Side-chain replacements in a minibinder against a bacterial nucleotidyltransferase

A tyrosine, set in a loop between a proline and a histidine, is the landmark of the site examined here. The target is a nucleotidyltransferase family protein from an Anaerolineae bacterium, possibly a single domain of it, and the binder is a 73-residue miniprotein. All structures were predicted, and all effects on binding were computed from them rather than measured.

Target sequence: MATLNITLFPQNREHFARLLAFGQDVLDVCSDLKIMPILNASLAVFVYTQNREMVVNDIDMLIPEANFSKLGDALAKHGMQVELKPYHVLRVLRDDLKIDFDSQDYWPPVWGISLSETHIITLFGKFQVKIMALHDLICTYQVGALQDANRSADYQTKLKALERVQGPPE

Starting binder: RFRRDDDDLDDFDFDDPRASAYLRYLMRRFLRENGGNPRAALAAFRREFGSRFAEIVRYYGEAQLLRMLARLA

Here is the predicted structure of the unmutated complex.
């Protein structure tokens, strides 16, 4: 299995450290339930780009929607606030920290991606998760930039950073 | 208590782009089911979402919702 370690923190270092501690607690519950989530969105962008100027406020991951109830119940038993959004997201909150689980069944078709090329990484030396393939992650931001005028500039910035990592075609 | 199912059904985060994408999907469905008529689609949307519809109207405004439906028609 390929292992990816991140040695740099993004710009929001103190918040990010607290986010990772929260993420550790959440991922321990996922592991107990034999759920291996797929990392996407800004943390996945940070993993690929290593761009210290990024701000990463949240962790976003994909899991099968059938697992939402089981995971939500387990997280609530560990004292976390859990919200089931009508737009196919299980939101987990602790203090000012947020981790979202996107439905693996609903959202990839919306982004026009398949997830067939995910691979396992190790985050910060200890957490094994899957990560969305670089080309799929790029596709999610392309779709987002076309559909969300309010966030298009931010998505284009992330797209440019990801495309530099990907390099010229072939 | 682990979950508050009733609270979850009414909890839209309107700053979340996934919420707006989902609402556009619903609006297209209601238009399709109501002959492309924005006012008829809005009425159907109101019937399906009850109290949640009031929250959506408070955020967007009825006039803006009708304009959004008209653009999607």
């Amino acid at each position: 299995m390929a292992t990816l370690n991140i040695t740099l923190f993004p710009q929001n270092r103190e918040h990010f450290a607290r986010l990772l501690a929260f993420g550790q607690d959440v991922l321990d519950v996922c592991s107990d339930l034999k759920i291996m989530p797929i990392l996407n969105a800004s943390l996945a962008v940070f993993v690929y780009t290593q761009n210290r100027e990024m701000v990463v406020n949240d962790i976003d991951m994909l899991i099968p929607e059938a697992n939402f109830s089981k995971l939500g119940d387990a997280l609530a038993k560990h004292g976390m606030q859990v919200e089931l959004k009508p737009y196919h997201v299980l939101r987990v909150l602790r203090d000012d920290l947020k981790i979202d689980f996107d439905s693996q069944d609903y959202w990839p078709p919306v982004w026009g991606i398949s997830l067939s090329e995910t691979h396992i990484i190790t985050l910060f030396g200890k957490f094994q998760v899957k990560i969305m393939a670089l080309h799929d992650l790029i596709c999610t931001y392309q779709v987002g930039a076309l559909q969300d005028a309010n966030r298009s500039a931010d998505y284009q910035t992330k797209l440019k950073a990801l495309e530099r990592v990907q390099g010229p075609p072939e | 208590r682990f979950r508050r199912d009733d609270d979850d059904l009414d909890d839209f985060d309107f700053d979340d782009p996934r919420a707006s994408a989902y609402l556009r999907y619903l609006m297209r469905r209601f238009l399709r089911e109501n002959g492309g008529n924005p006012r008829a689609a809005l009425a159907a949307f109101r019937r399906e979402f009850g109290s949640r519809f009031a929250e959506i109207v408070r955020y967007y405004g009825e006039a803006q919702l009708l304009r959004m439906l008209a653009r999607l028609a």

Each variant was made from the running best and compared with it. Replacements are always in the binder, and target residues are identified as such.

1. The first variant combined R3->Y, in the binder's N-terminal loop, with P17->Y, in its first helix. The starting design could not be placed reliably on the target, so neither old residue had known contacts. Computed binding went down, and the start remained the running best. The variant's placement was just as uncertain, leaving no contacts to explain the loss.

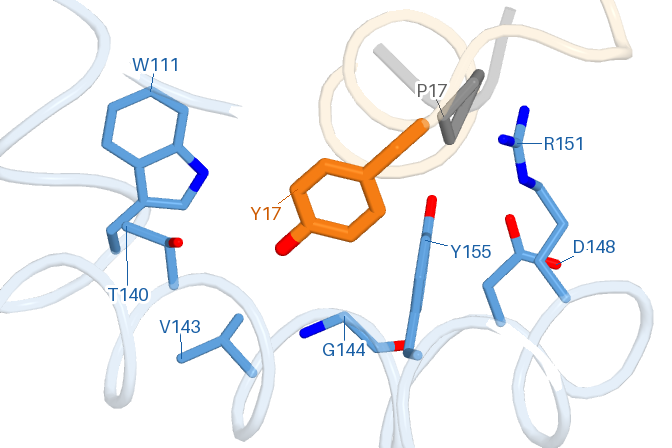
P17->Y near target W111, R151 and Y155, with the old side chain in gray, the new one in orange and target residues in blue. Here and below, any dashes link polar atoms that lie close in one sampled model; the text goes by what most predictions agree on, which may be fewer bonds.

2. A19->I and A21->K put a branched hydrocarbon and a long, charged side chain into the first helix, in place of alanines with no established partners. The variant was a poorer predicted binder than the start and was set aside. It also lacked a dependable binding mode, so the cause could not be read from the structure.

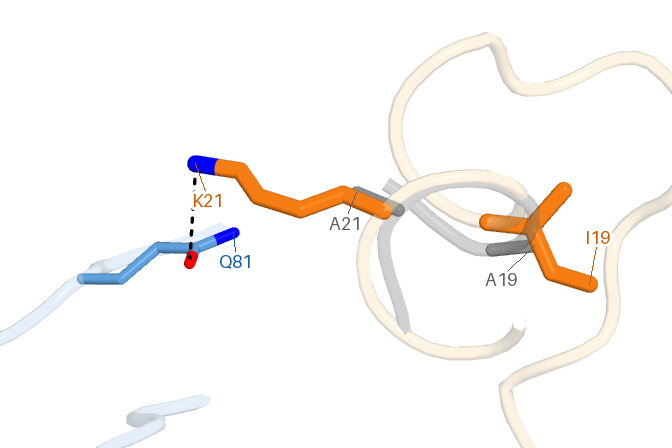
A21->K and A19->I with target Q81, the old binder overlaid on the new pose.

3. F2->W and D13->E each enlarged a loop residue while keeping its character, aromatic in one case and acidic in the other. Neither old residue had an assignable contact. Predicted affinity was lower, and the start was retained. Once more, the model settled on no trustworthy arrangement from which to draw a reason.

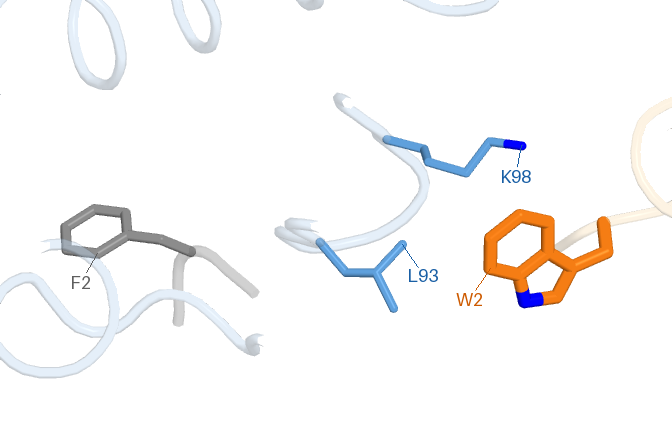
F2->W with target L93 and K98, the old binder overlaid on the new pose.

4. D10->M removed a charge from the loop, while R18->K exchanged one basic side chain for another in the first helix. The partners of both old residues were unknown. The result was a large predicted gain, and this variant became the running best. The complex now had a well-defined pose, in which K18 formed salt bridges with target D60, D100 and D102 and lay against target Y87 and W107. M10 made no consistent contact. Lysine's compact charged tip may fit among the clustered aspartates better than arginine's broad guanidinium group. That makes K18 the likelier contributor, although the replacements were not tested apart.

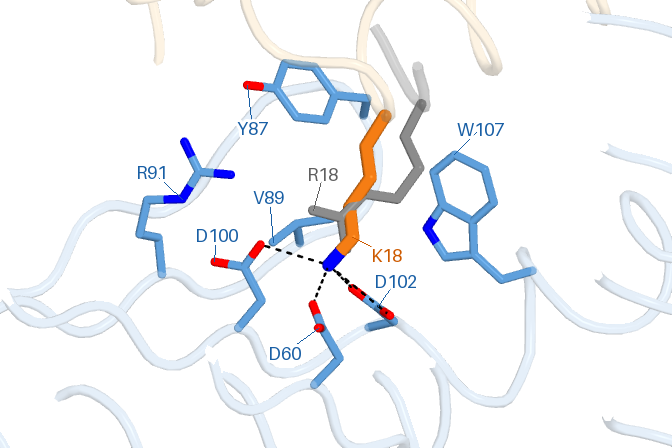
R18->K among target D60, Y87, D100, D102 and W107.

5. Y22->W and R24->L both altered the first helix. Y22 had nestled among target Y87, H88, Y106 and W107, and R24 had donated a hydrogen bond to the backbone of target Q147. Computed binding fell sharply, so variant 4 stayed the running best. The pose was no longer reliable. Tryptophan may have been too bulky for the aromatic pocket, and leucine's side chain cannot donate a hydrogen bond; either could have mattered.

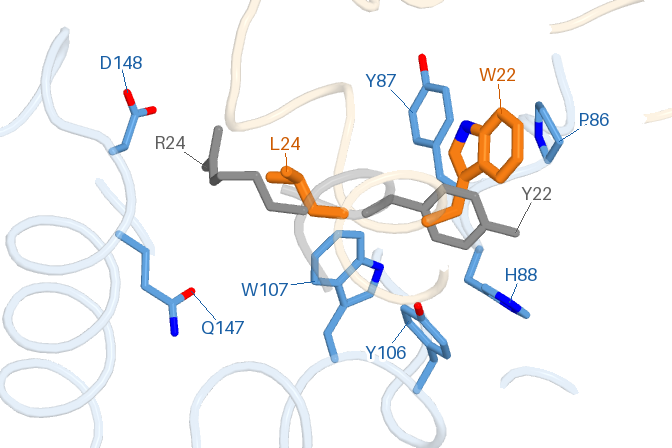
Y22->W and R24->L overlaid on the earlier pose, near target Y87, H88, Y106, W107 and Q147.

6. Y22->F took the hydroxyl off the ring in that pocket, and R52->S shortened a residue in the third helix that had rested on target P86. This variant scored below the running best and was dropped. F22 still met target Y87, H88 and Y106, and reached P86, but lost W107. S52 had no lasting contact, while K18 picked up target V89. The loss could reflect the shifted ring, serine's short reach, or both.

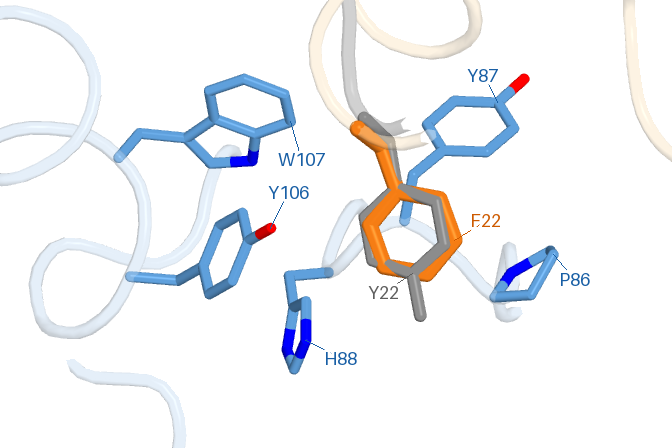
Y22->F with target P86, Y87, H88, Y106 and W107.

7. Y22->F was next paired with F12->M, at a loop position whose ring had covered target P86 and Y87. There was a predicted loss, and variant 4 was kept. M12 preserved those contacts, and the binder's D11 gained a salt bridge to target K85, but F22 again lost touch with target W107. That missing contact may have counted, and flexible methionine may cover a proline and a tyrosine less well than a flat ring does.

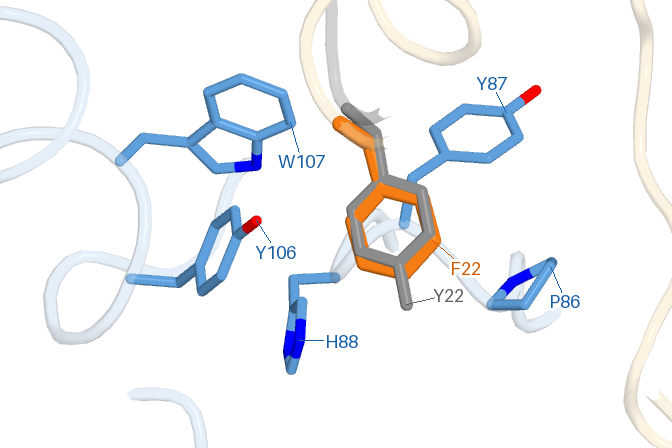
Y22->F shown against target Y87, H88, Y106 and W107.

8. A19->I enlarged an alanine that sat against target Y87, and Y25->E replaced a ring that lay on target Y106 and V110. Predicted affinity was far lower, and neither replacement was carried forward. No dependable pose remained. Isoleucine may have crowded the close approach of the helix to target Y87, while glutamate would have brought a charge to a largely nonpolar patch.

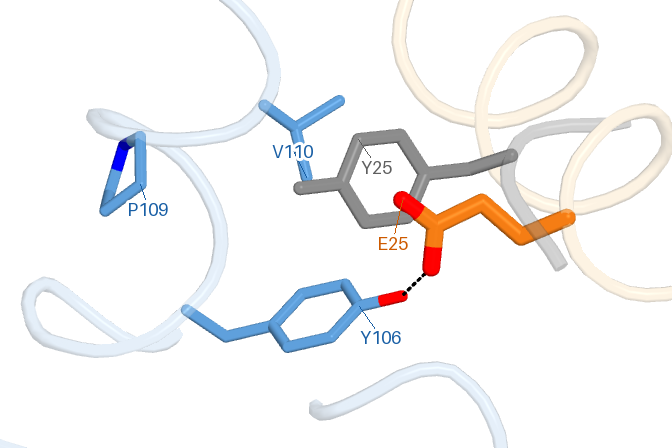
Y25->E beside target Y106, P109 and V110.

9. Y25->H offered target Y106 and V110 a smaller ring, and L26->E changed the neighboring helix residue, which had made no regular contact with the target. Computed binding went up by a wide margin, making this the running best. H25 kept the packing on target Y106 and V110, and E26 formed a new hydrogen bond to Y106. A carboxylate is a good acceptor for a tyrosine hydroxyl, so the pair plausibly added a polar link while preserving ring contact. Their separate contributions were not resolved.

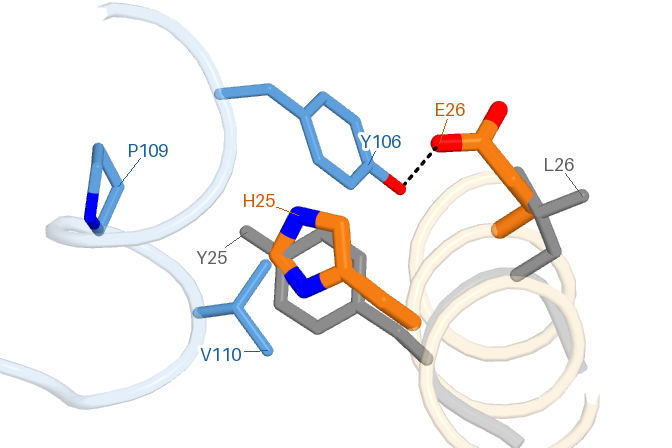
Y25->H and L26->E near target Y106, P109 and V110.

10. F12->Q and D13->G changed adjacent loop residues. F12 had lain over target P86 and Y87, whereas D13 had only grazed target K85, Y87 and R91. The variant was a much poorer predicted binder, and variant 9 stood. Neither new residue held a contact with the target. Polar glutamine probably could not substitute for the ring's nonpolar surface, and glycine may have loosened the loop.

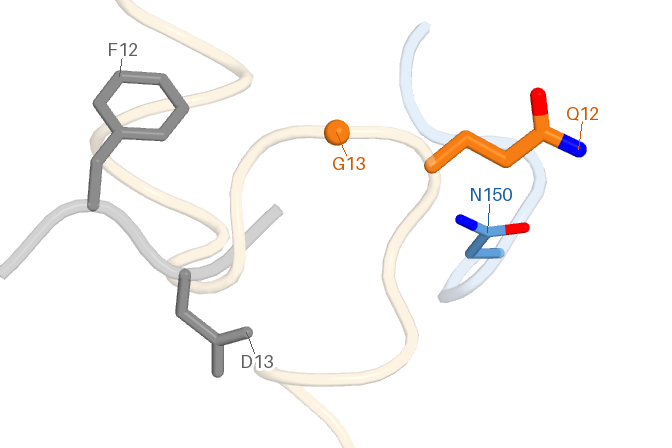
F12->Q and D13->G with target N150, the old binder overlaid on the new pose.

11. D11->H altered a loop residue that had a backbone hydrogen bond with target K85, and Y22->F again altered the ring among target Y87, H88, Y106 and W107. Computed binding was essentially unchanged, so variant 9 remained the running best. H11 merely brushed target K85 and P86, but this time F22 kept all of the tyrosine's packing partners, W107 included. Unless opposing effects cancelled, neither the hydroxyl at position 22 nor the hydrogen bond at position 11 was essential in this background.

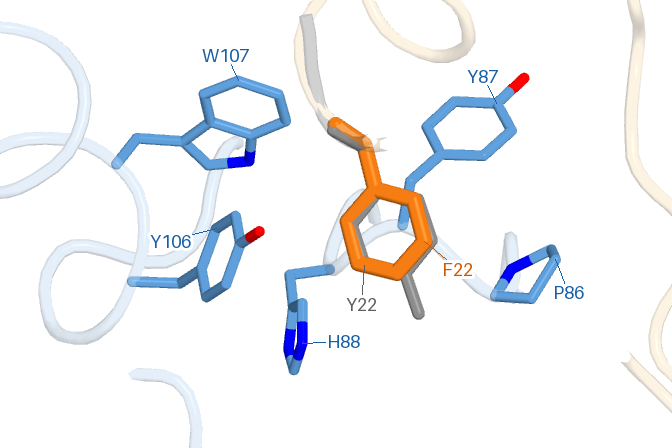
Y22->F amid target P86, Y87, H88, Y106 and W107.

12. F2->K and Y22->N each removed an aromatic ring. F2 had occupied a separate patch formed by target S69, G72, D73, V82 and L90, and Y22 had filled the aromatic pocket. A large predicted loss followed, and the variant was discarded. The binder could no longer be positioned with confidence. Charged lysine and small, polar asparagine were probably poor substitutes at these packing sites, though the loss could not be divided between them.

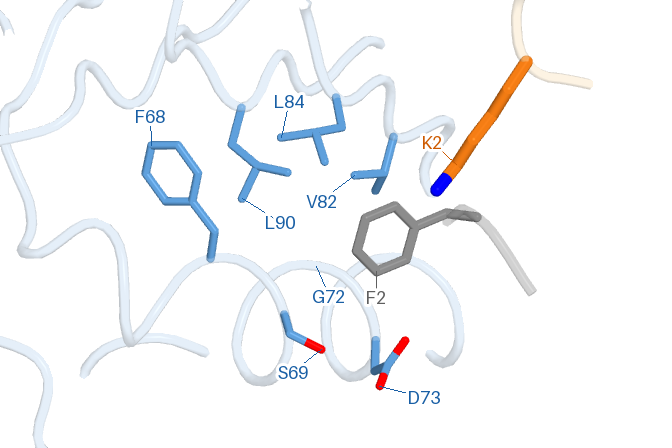
F2->K overlaid on the earlier pose, with target S69, G72, D73, V82 and L90.

13. Y22->R put a positive charge at the position bordered by target Y87, H88, Y106 and W107. R24->D replaced an arginine that had both leaned on target Q147 and hydrogen-bonded to its backbone. The variant scored far below the running best and was not kept. Its binding mode was uncertain. Arginine may have filled the pocket less well than a six-membered ring, and aspartate is short and cannot donate a hydrogen bond to a backbone carbonyl.

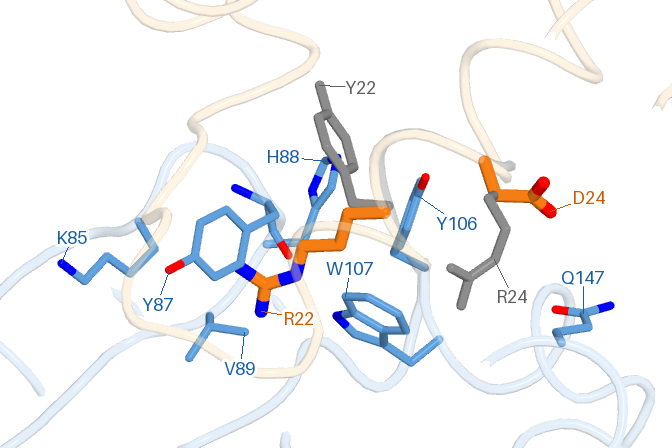
Y22->R and R24->D overlaid on the earlier pose, near target Y87, H88, Y106, W107 and Q147.

14. K18->R restored the starting residue where lysine had paired with target D60, D100 and D102, and E26->F replaced the hydrogen-bond partner of target Y106. Computed binding dropped steeply, leaving variant 9 in place. The well-defined pose disappeared. Variant 4 had held its pose with leucine at position 26, so glutamate was not required for that. This points toward a need for lysine at 18 rather than just a positive charge, although bulky F26 may also have interfered.

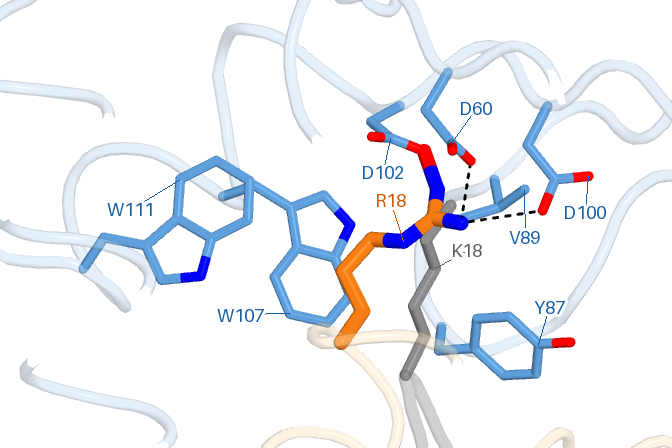
K18->R with target D60, Y87, D100, D102 and W107.

15. D11->K reversed the charge of the residue linked by a backbone hydrogen bond to target K85, and F12->L replaced the ring on target P86 and Y87 with an aliphatic group. Predicted affinity was lower, and both replacements were dropped. K11 only skimmed target P86, while L12 retained the old packing partners. Variant 11 had lost the same hydrogen bond without evident cost, so likelier explanations are poorer coverage by leucine or an unfavorable positive charge near target K85.

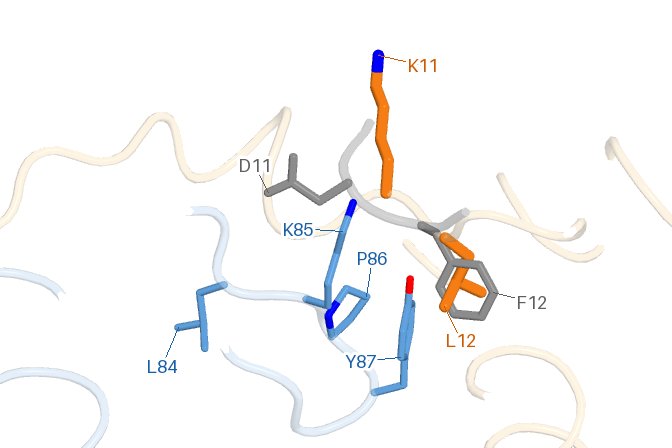
F12->L and D11->K along target L84, K85, P86 and Y87.

16. D13->F replaced the aspartate that lightly touched target K85, Y87 and R91, and R52->L replaced the arginine resting on target P86. The predicted loss was large, and the running best did not change. Neither new side chain found a stable partner, and F2 lost its contact with target S69. Leucine, like serine earlier, may have been too short to reach target P86. D13 may also have helped shape the loop, but such small contact changes do not fully explain the outcome.

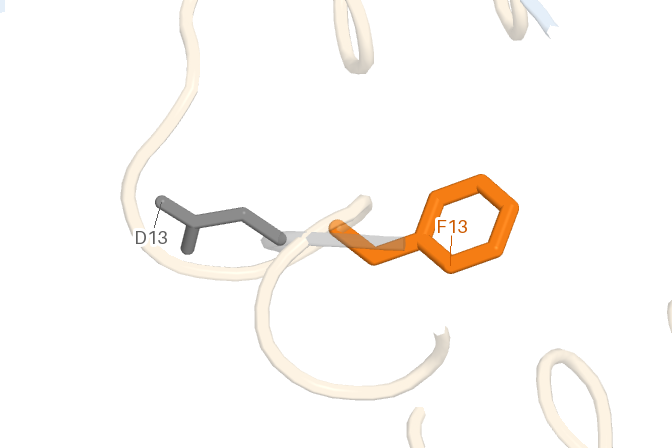
D13->F, with the old binder overlaid on the new pose and no target residue close enough to be drawn.

Variant 9 was the best design overall. It carried D10->M, R18->K, Y25->H and L26->E, had a confidently modelled interface, and was a far better predicted binder than the start.

Final binder: RFRRDDDDLMDFDFDDPKASAYLRHEMRRFLRENGGNPRAALAAFRREFGSRFAEIVRYYGEAQLLRMLARLA

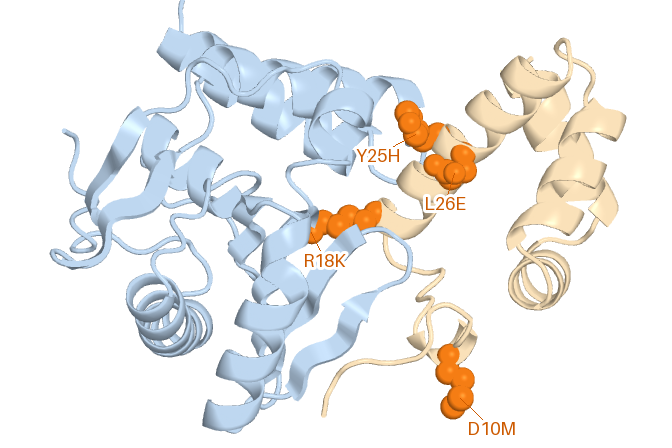
The whole final complex, with the target in pale blue, the binder in pale orange and side chains that differ from the start as orange spheres.

For this target, the predictions favor an interface built around the binder's first helix, with the caution that every replacement was tested as part of a pair. They favor lysine at 18, facing target D60, D100 and D102, and a six-membered aromatic ring at 22, among target Y87, H88, Y106 and W107. Tyrosine served there, and phenylalanine was tolerated in one variant. Histidine at 25 with glutamate at 26 suited the surface around target Y106 and V110. Small alanines at 19 and 21 lay against target Y87 and W107, and arginine at 24 supplied a donor for the backbone of target Q147.

Outside that helix, the predictions favor phenylalanine at 2 for the patch around target V82 and L90, phenylalanine at 12 over target P86 and Y87, and a long arginine at 52 reaching target P86. D16, which was never varied, hydrogen-bonded to target Y87 and formed a salt bridge with target R91, and aspartate at 13 appears worth keeping despite its light contacts. The predictions argue against arginine at 18, added bulk at 19, tryptophan or nonaromatic residues at 22, an acid at 24 or 25, and giving up the rings at 2 and 12.